The target is a DUF2510 domain-containing protein from leotiomyceta.

Target sequence: MSTRTIYLIIYPGQRGHRAHFGIWVPYEEHGPEGTVIHVVGAPMAGFSLEFKRRYEPAETGRSINLVPIGSVLAQYVHDFRGERGRDTTPLGNLELVAAQVQPPRASANFLAPVNDVSTTNRRCQEWTMDYVRRLVALRYLNEAAVAIVQSRRDPPNVGIGLRPAAARPQQAQTTPQQGQQQAAAAAPVWVWDAEHSRYRRWDGEKWVWQE

Starting minibinder: GSGLTPEEIEERAKEIVREIEADAKEIYGTQRPEDADEVENFKVSKAIKQRMFNQAKAALEAQ

The predicted pose of the binder on its target:
Amino acid sequence: MSTRTIYLIIYPGQRGHRAHFGIWVPYEEHGPEGTVIHVVGAPMAGFSLEFKRRYEPAETGRSINLVPIGSVLAQYVHDFRGERGRDTTPLGNLELVAAQVQPPRASANFLAPVNDVSTTNRRCQEWTMDYVRRLVALRYLNEAAVAIVQSRRDPPNVGIGLRPAAARPQQAQTTPQQGQQQAAAAAPVWVWDAEHSRYRRWDGEKWVWQE
Amino acid sequence: GSGLTPEEIEERAKEIVREIEADAKEIYGTQRPEDADEVENFKVSKAIKQRMFNQAKAALEAQ
């Protein structure tokens, strides 16, 4: 019956680097501490799931943005009572879902732009999108959560250590139709359109542009 | 592609590895702003550096 507001937590990147995303789940509706659910690593090494326990966003020494993305039933959240720190053991439903979403692998081509449709050119923002899409598909969150997180994503070529001059592929296009009439529960994939310098998604009838 | 000799490609690939290694430390620091000591001690393994070099070289050769 009771609900828990959950948040996109954004760690701004400095000097043109990509921001880091996670999901922060407070242990009480207005409590100061909670669990951060995120993946950590680097494109050349790959990423792995991590939980920051008893994390207090207000106590950080850097600017951090919290953006509410929706509410979940409180019964799906584990209110951690152990020591402050980090671990990899999922507790409660939301964290069990996170453990089933593949963290990004080491990039096959770290000079290429970030790519939603490739398993090898993804970072924390793309994993966070997948995680939130999965939570929506399982009915933990309202579909509006996907649009909120998407509105905060960096463009795909931001934060690439070496800026590829020829990284303007003709094929910022849709994923090939692999006969996957995706179930209606699958949230749409946002695709970067280089010509318009914007993300877009297919809504079943037309392209919808990110603003 | 790139118009570089094989020797120039290797030198440019080494440069790219150094640039990406510096970026990896920044990426790690963004993920853990509360852990300055861990960020300061972050290192990319020799095996990962070799893979970065191989990927950079392949990208330059495909240009």

Every structure and outcome here is a model's prediction, not an experimental result.

## Step 1: R32S, E34D, I48Q, Q55I

Binder Arg32 and Glu34 form salt bridges with target Glu50 and Lys52, respectively. Binder Ile48 rests against target Met44 and Ala45, and binder Gln55 against target Phe110. Relative to the parent sequence, here the starting design, predicted affinity is sharply lowered.

No reliable complex emerges. Shortening two charged side chains while making a hydrophobic contact polar may disturb both kinds of interaction.

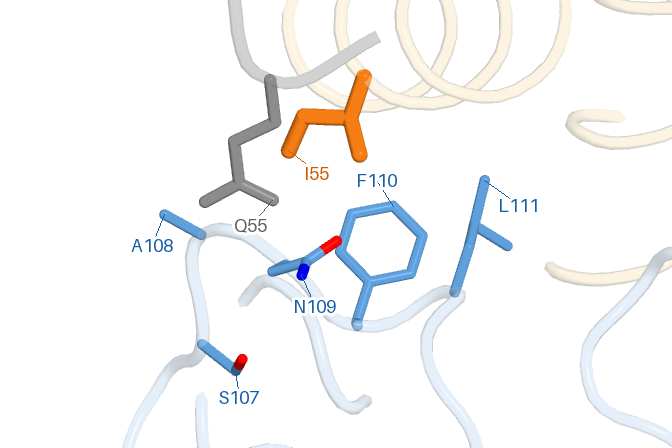
Q55I near target Ala108, Asn109 and Phe110, with the old side chain gray, the new one orange and target residues blue. The close-ups each come from a single predicted structure, whose polar contacts are dashed; a bond that most other predictions lack is treated as absent in the text.

## Step 2: A24I, R32E, R51I, A59L

Binder Ala24 touches target Met44, which binder Arg51 only grazes. Binder Arg32 pairs with target Glu50, and the binder's Ala59 has no steady partner. Predicted binding strength is lower than for the parent sequence.

The pose is uncertain, but isoleucine might crowd target Met44, and glutamate might repel target Glu50.

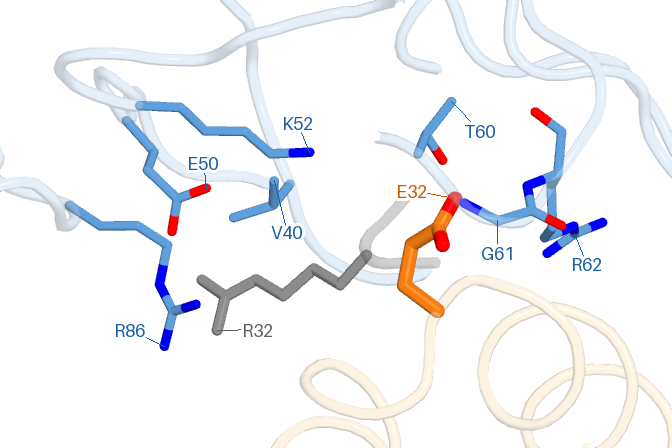
R32E, overlaid on the parent pose, near target Glu50, Lys52 and Arg86.

## Step 3: I16V, I48L, A56S, A59G

Binder Ile16 contacts target Leu162, and binder Ile48 target Met44 and Ala45. Of the two alanines, only Ala56 brushes the target, at Leu111. The variant is modelled as a far worse binder.

It cannot be placed confidently. Serine and glycine favor helices less than alanine does, so the binder's third helix may be destabilized.

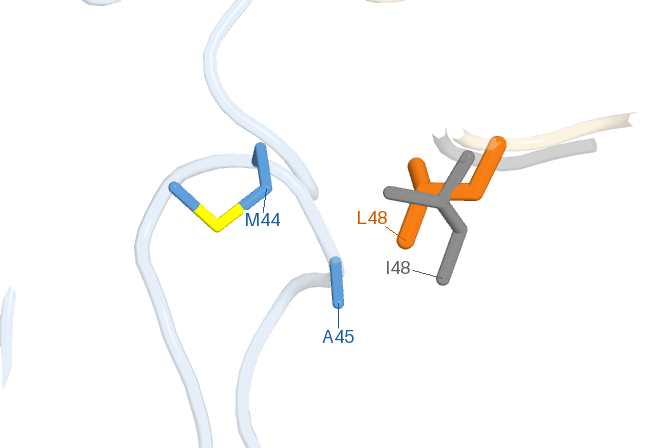
I48L, overlaid on the parent pose, beside target Met44 and Ala45.

## Step 4: D23H, R32D, D35E, R51T

Binder Asp23 touches target His17, binder Arg32 and Asp35 pair with target Glu50 and Arg86, and binder Arg51 skims target Met44 and Ser107. With these substitutions, the binder is predicted to hold the target much less firmly.

Without a dependable pose, repulsion between the new aspartate and target Glu50 is only one possible cause.

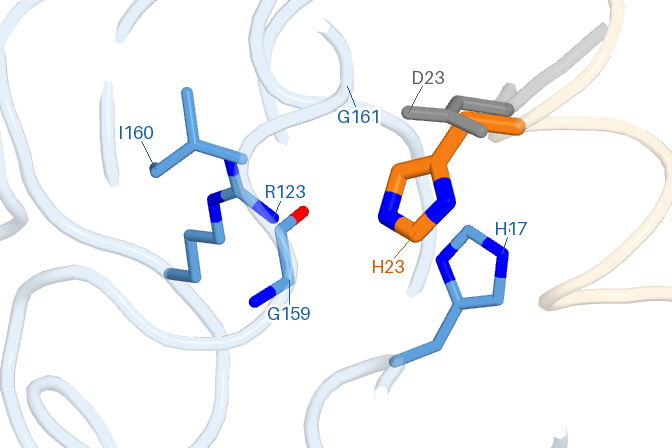
D23H, overlaid on the parent pose, near target His17 and Ile160.

## Step 5: R32N, F42L

Binder Arg32 pairs with target Glu50 but also lies near the like-charged target Arg86. Binder Phe42 makes no lasting contact. The variant's predicted hold is weaker.

Its placement is unresolved, so contacts cannot explain the loss.

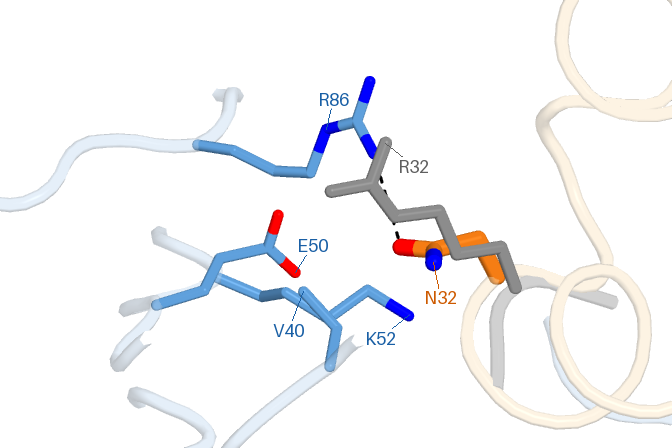
R32N near target Glu50, Lys52 and Arg86.

## Step 6: R12D, R32A

Consider replacing two binder arginines: Arg12, which grazes target Leu162, and Arg32, the partner of target Glu50. Predicted affinity is lowered.

No trustworthy pose results. Alanine cannot keep the salt bridge, and aspartate may weaken the first helix.

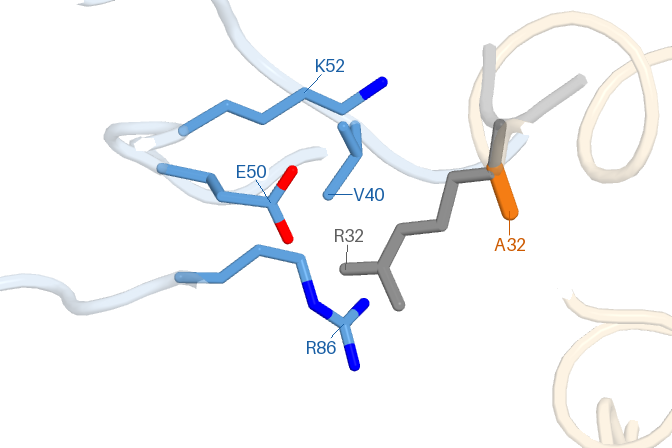
R32A near target Val40, Glu50 and Arg86.

## Step 7: G29K, I48L

The backbone of binder Gly29 hydrogen-bonds to target Arg62, and binder Ile48 lies against target Met44 and Ala45. Computed binding strength is about level with the parent sequence, which is retained.

Both new residues keep these contacts, and binder Tyr28 gains packing against target Val40 and Gly41. A backbone bond need not depend on the side chain, and leucine preserves hydrophobic bulk. I48L alone therefore seems unlikely to explain step 3.

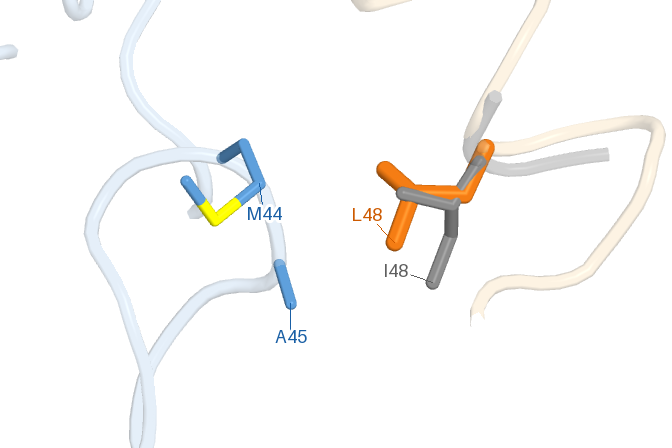
I48L beside target Met44 and Ala45.

## Step 8: I20E, R51Y

Binder Ile20 packs against target Phe110, while binder Arg51 lightly meets target Met44 and Ser107. The variant is predicted to be a worse binder.

The pose is unclear, but putting a carboxylate against a hydrophobic ring would plausibly be costly, since it must shed water without gaining a polar partner.

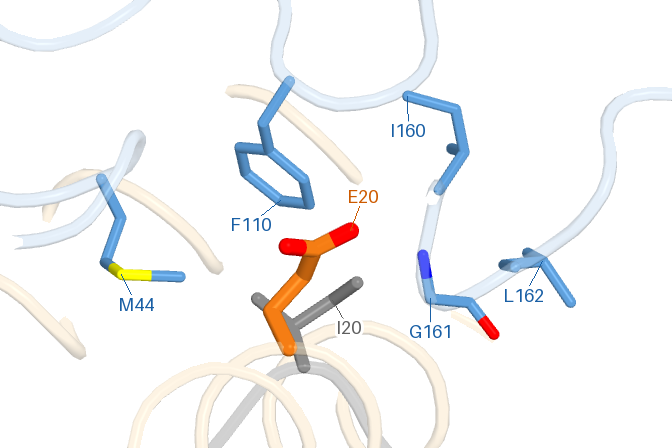
I20E, overlaid on the parent pose, near target Met44, Phe110 and Leu162.

## Step 9: R12L, E19K, D35L, A59L

Binder Arg12 and Glu19 brush target Leu162, binder Asp35 pairs with target Arg86, and binder Ala59 lacks a steady contact. The modelled binder holds the target far less firmly.

No convincing complex forms. Leucine cannot replace the aspartate's salt bridge, though the other substitutions may also contribute.

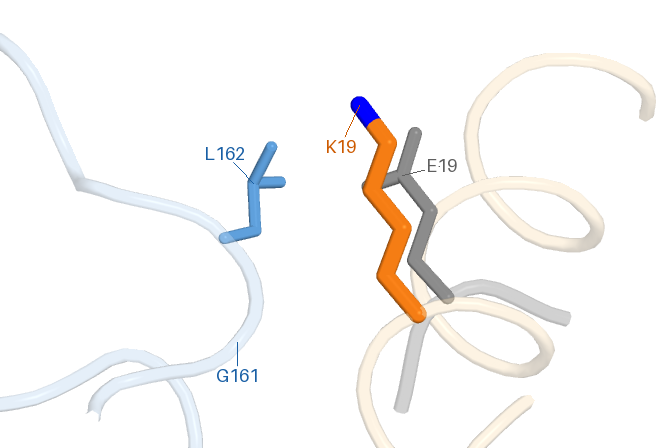
E19K, overlaid on the parent pose, near target Gly161 and Leu162.

## Step 10: F42L, V44F

Phe42 and Val44 sit in a binder loop, neither in steady contact with the target. The variant's predicted hold is much stronger, and it becomes the parent sequence.

Neither new residue engages the target steadily. Elsewhere, binder Asp23 and Tyr28 gain packing against target Ile160 and Gly41, respectively, binder Glu26 hydrogen-bonds to target His17, and binder Ile48 leaves target Met44. The effect seems indirect, perhaps through the binder's own packing, and neither substitution is tested alone.

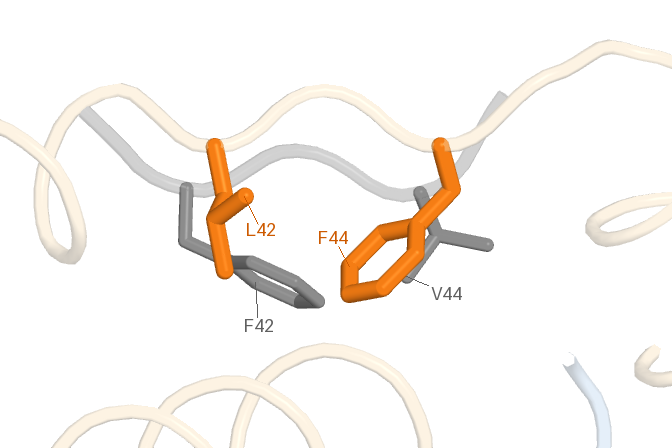
V44F and F42L, with no target residue close enough to draw.

## Step 11: I27M, Y28L, T30Q, R32N

In the binder's first helix, Ile27 now touches target Ile160, Tyr28 target Gly41 and Ala42, and Thr30 target Tyr11. Binder Arg32 still lies by target Glu50 and Arg86. Predicted affinity is raised, and all four substitutions join the parent sequence.

The pose shifts. Binder Met27 packs against target Ala42 and Pro43, and binder Leu28 against target Gly41. Binder Gln30 hydrogen-bonds to the backbone of target Tyr11, Pro12 and Arg18, while binder Asn32 bonds to target Glu50, Lys52 and Arg86.

Neutral amides both donate and accept hydrogen bonds, which probably suits exposed backbone and mixed charges. Yet R32N also appears in the loss at step 5, so context seems to matter and the credit belongs to the group.

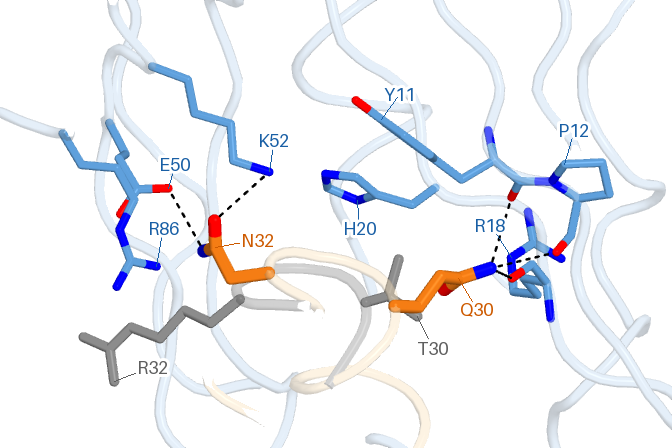
T30Q and R32N, with the old binder overlaid on the new pose, near target Tyr11, Pro12, Arg18, Glu50, Lys52 and Arg86.

## Step 12: E11R, E26L

Binder Glu11 has no steady partner, and binder Glu26 leans on target His17. Predicted binding strength is roughly level, so the parent sequence stays.

Despite a shifted pose, leucine keeps the histidine contact and arginine gains none. This suggests that binder position 26 needs no charge.

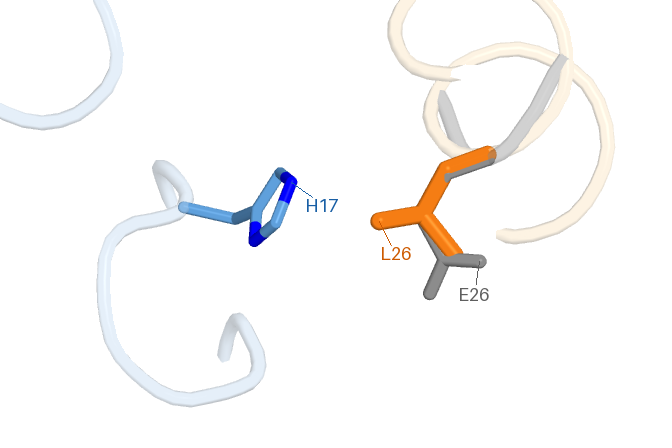
E26L beside target His17.

## Step 13: E11A, M27I, L28I, D35K

Binder Met27 and Leu28 cover target Gly41 through Pro43, binder Asp35 pairs with target Arg86, and binder Glu11 is off the interface. The variant is computed to be a worse binder.

In a shifted pose, the isoleucines retain some packing. Binder Lys35 sets a positive charge beside target Arg86, which also loses its hydrogen bond to binder Asn32. Trading attraction for repulsion is a likely contributor.

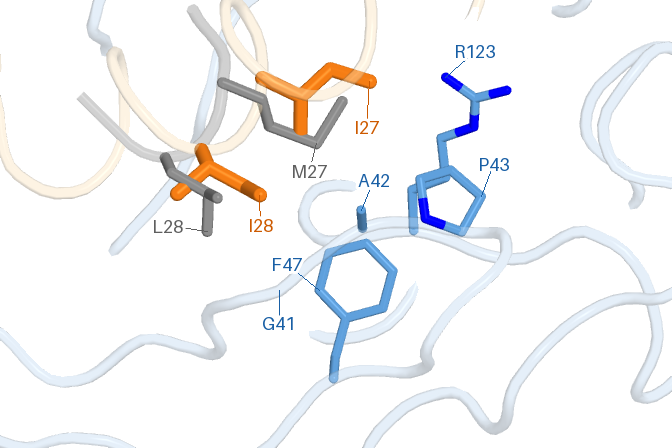
M27I and L28I near target Gly41, Ala42 and Pro43.

## Step 14: E11Q, Q30E, Q50K, Q55K

Binder Gln30 bonds to the backbone of target Tyr11, Pro12 and Arg18, and binder Gln55 meets target Ala108 through Phe110. Binder Glu11 and Gln50 lack steady contacts. With these substitutions, the binder is expected to hold the target much less firmly.

The pose moves, and binder Glu30 bonds only to the backbone of target Gln14. Binder Lys55 loses target Asn109, and binder Arg51 its bond to target Ser107. Glutamate cannot donate hydrogen bonds to backbone carbonyls, which may explain much of the loss.

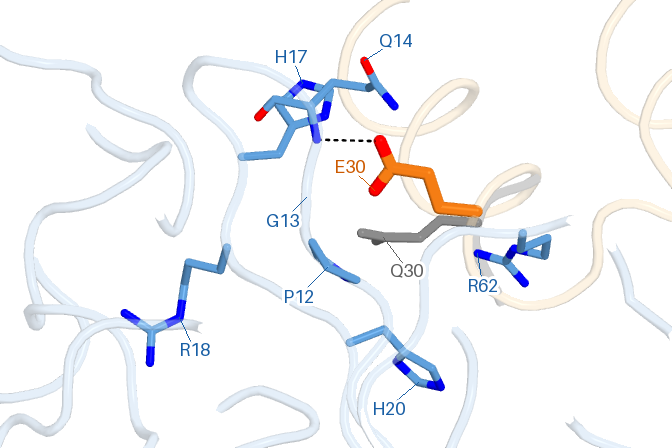
Q30E near target Pro12, Gln14 and Arg18.

## Step 15: K14F, Q31L

Binder Lys14 has no regular partner. Binder Gln31 packs against target His20 and Val40 and hydrogen-bonds to the backbone of target Gly41. The variant's predicted hold is far weaker.

Phenylalanine makes no steady contact, and leucine keeps the packing but loses that bond. As the pose shifts, binder Ala24, Met27 and Leu28 lose target Met44, Pro43 and Gly41, respectively. The glutamine's amide may anchor this stretch of helix.

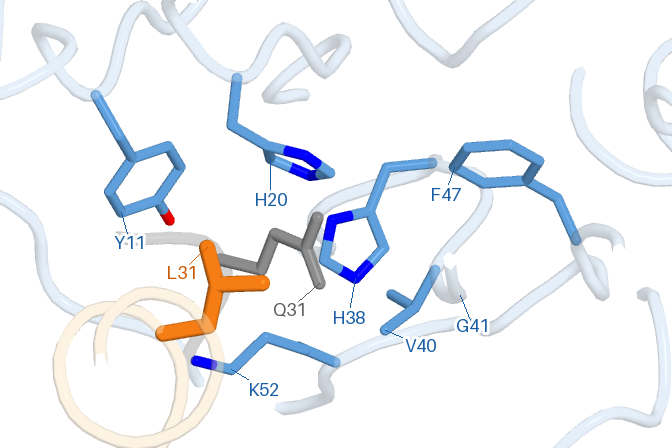
Q31L near target His20, Val40 and Gly41.

## Step 16: Q31F, E34D, R51K, A56G

Consider binder Gln31, bonded to target Gly41, together with binder Arg51, bonded to the backbone of target Met44 and Ser107. Binder Glu34 touches target Arg86, and binder Ala56 grazes target Leu111. Predicted affinity is greatly lowered.

No reliable pose is found. Phenylalanine, like leucine, lacks the amide, and glycine may loosen the third helix.

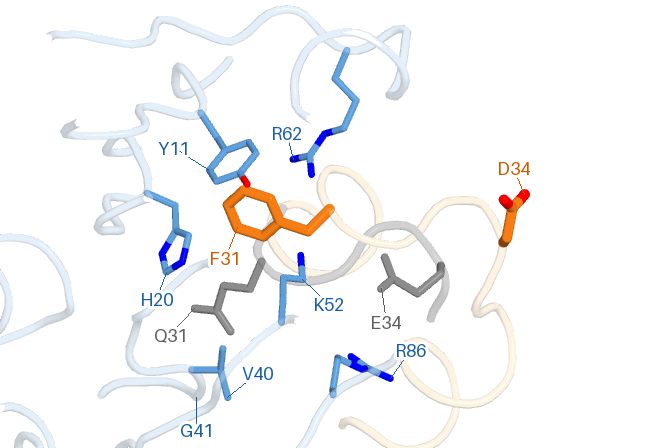
Q31F and E34D, overlaid on the parent pose, near target His20, Gly41, Lys52 and Arg86.

## Step 17: Q30Y, D35E

Binder Gln30 bonds to the backbone of target Tyr11, Pro12 and Arg18, and binder Asp35 pairs with target Arg86. Modelled binding strength is far lower than for the parent sequence.

Glutamate keeps the salt bridge in a shifted pose, but tyrosine merely rests against target Arg62, and binder Asn32 loses its bond to target Glu50. As in step 14, losing the glutamine's hydrogen bonds is the likelier cause.

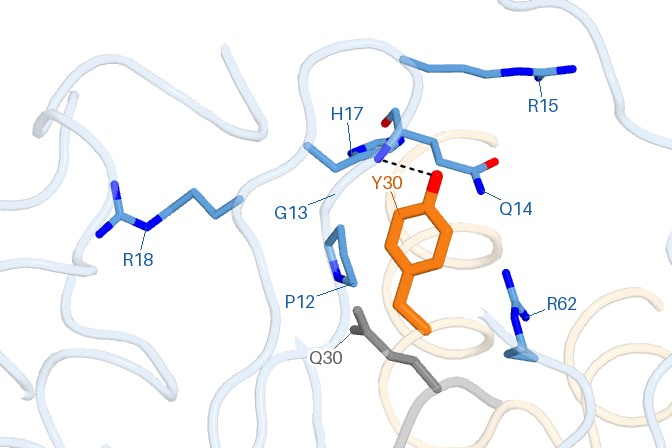
Q30Y near target Pro12, Arg18 and Arg62.

## What the target wants

The best predicted design comes from step 11 and ranks far above the start, carrying I27M, Y28L, T30Q, R32N, F42L and V44F.

Final sequence: GSGLTPEEIEERAKEIVREIEADAKEMLGQQNPEDADEVENLKFSKAIKQRMFNQAKAALEAQ

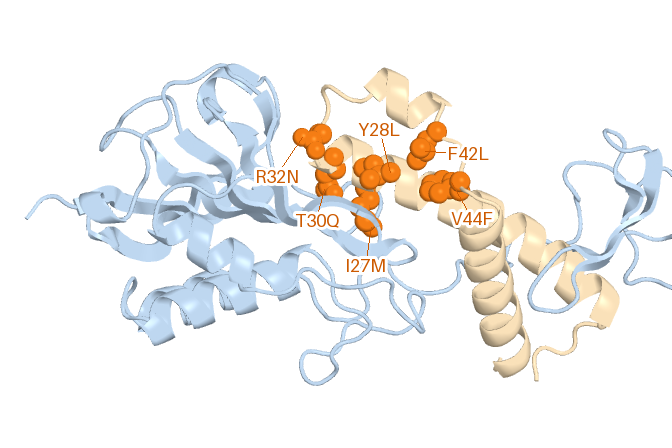
The final complex, with the target pale blue, the binder pale orange and side chains that differ from the start as orange spheres.

The predictions favor a cluster of binder amides: Gln30 and Gln31 for the target's backbone and, in this background, Asn32 among target Glu50, Lys52 and Arg86. They also favor an acid at binder position 35, facing target Arg86.

Hydrophobic packing supports this cluster. Binder Ile16 meets target Leu162, binder Met27 meets target Ala42 and Pro43, and binder Ile20, Ala24, Ile48 and Met52 cover the patch around target Met44 and Phe110. Binder Arg51 and Gln55 add hydrogen bonds to the target's backbone, while the binder's Leu42 and Phe44 together seem to help indirectly.

Binder positions 26, 29 and 48 tolerate some change. The predictions argue against replacing the glutamines at 30 and 31, removing the acid at 35, adding charge at 20, or putting glycine in the third helix. Because every step combines substitutions, each of these preferences remains an inference.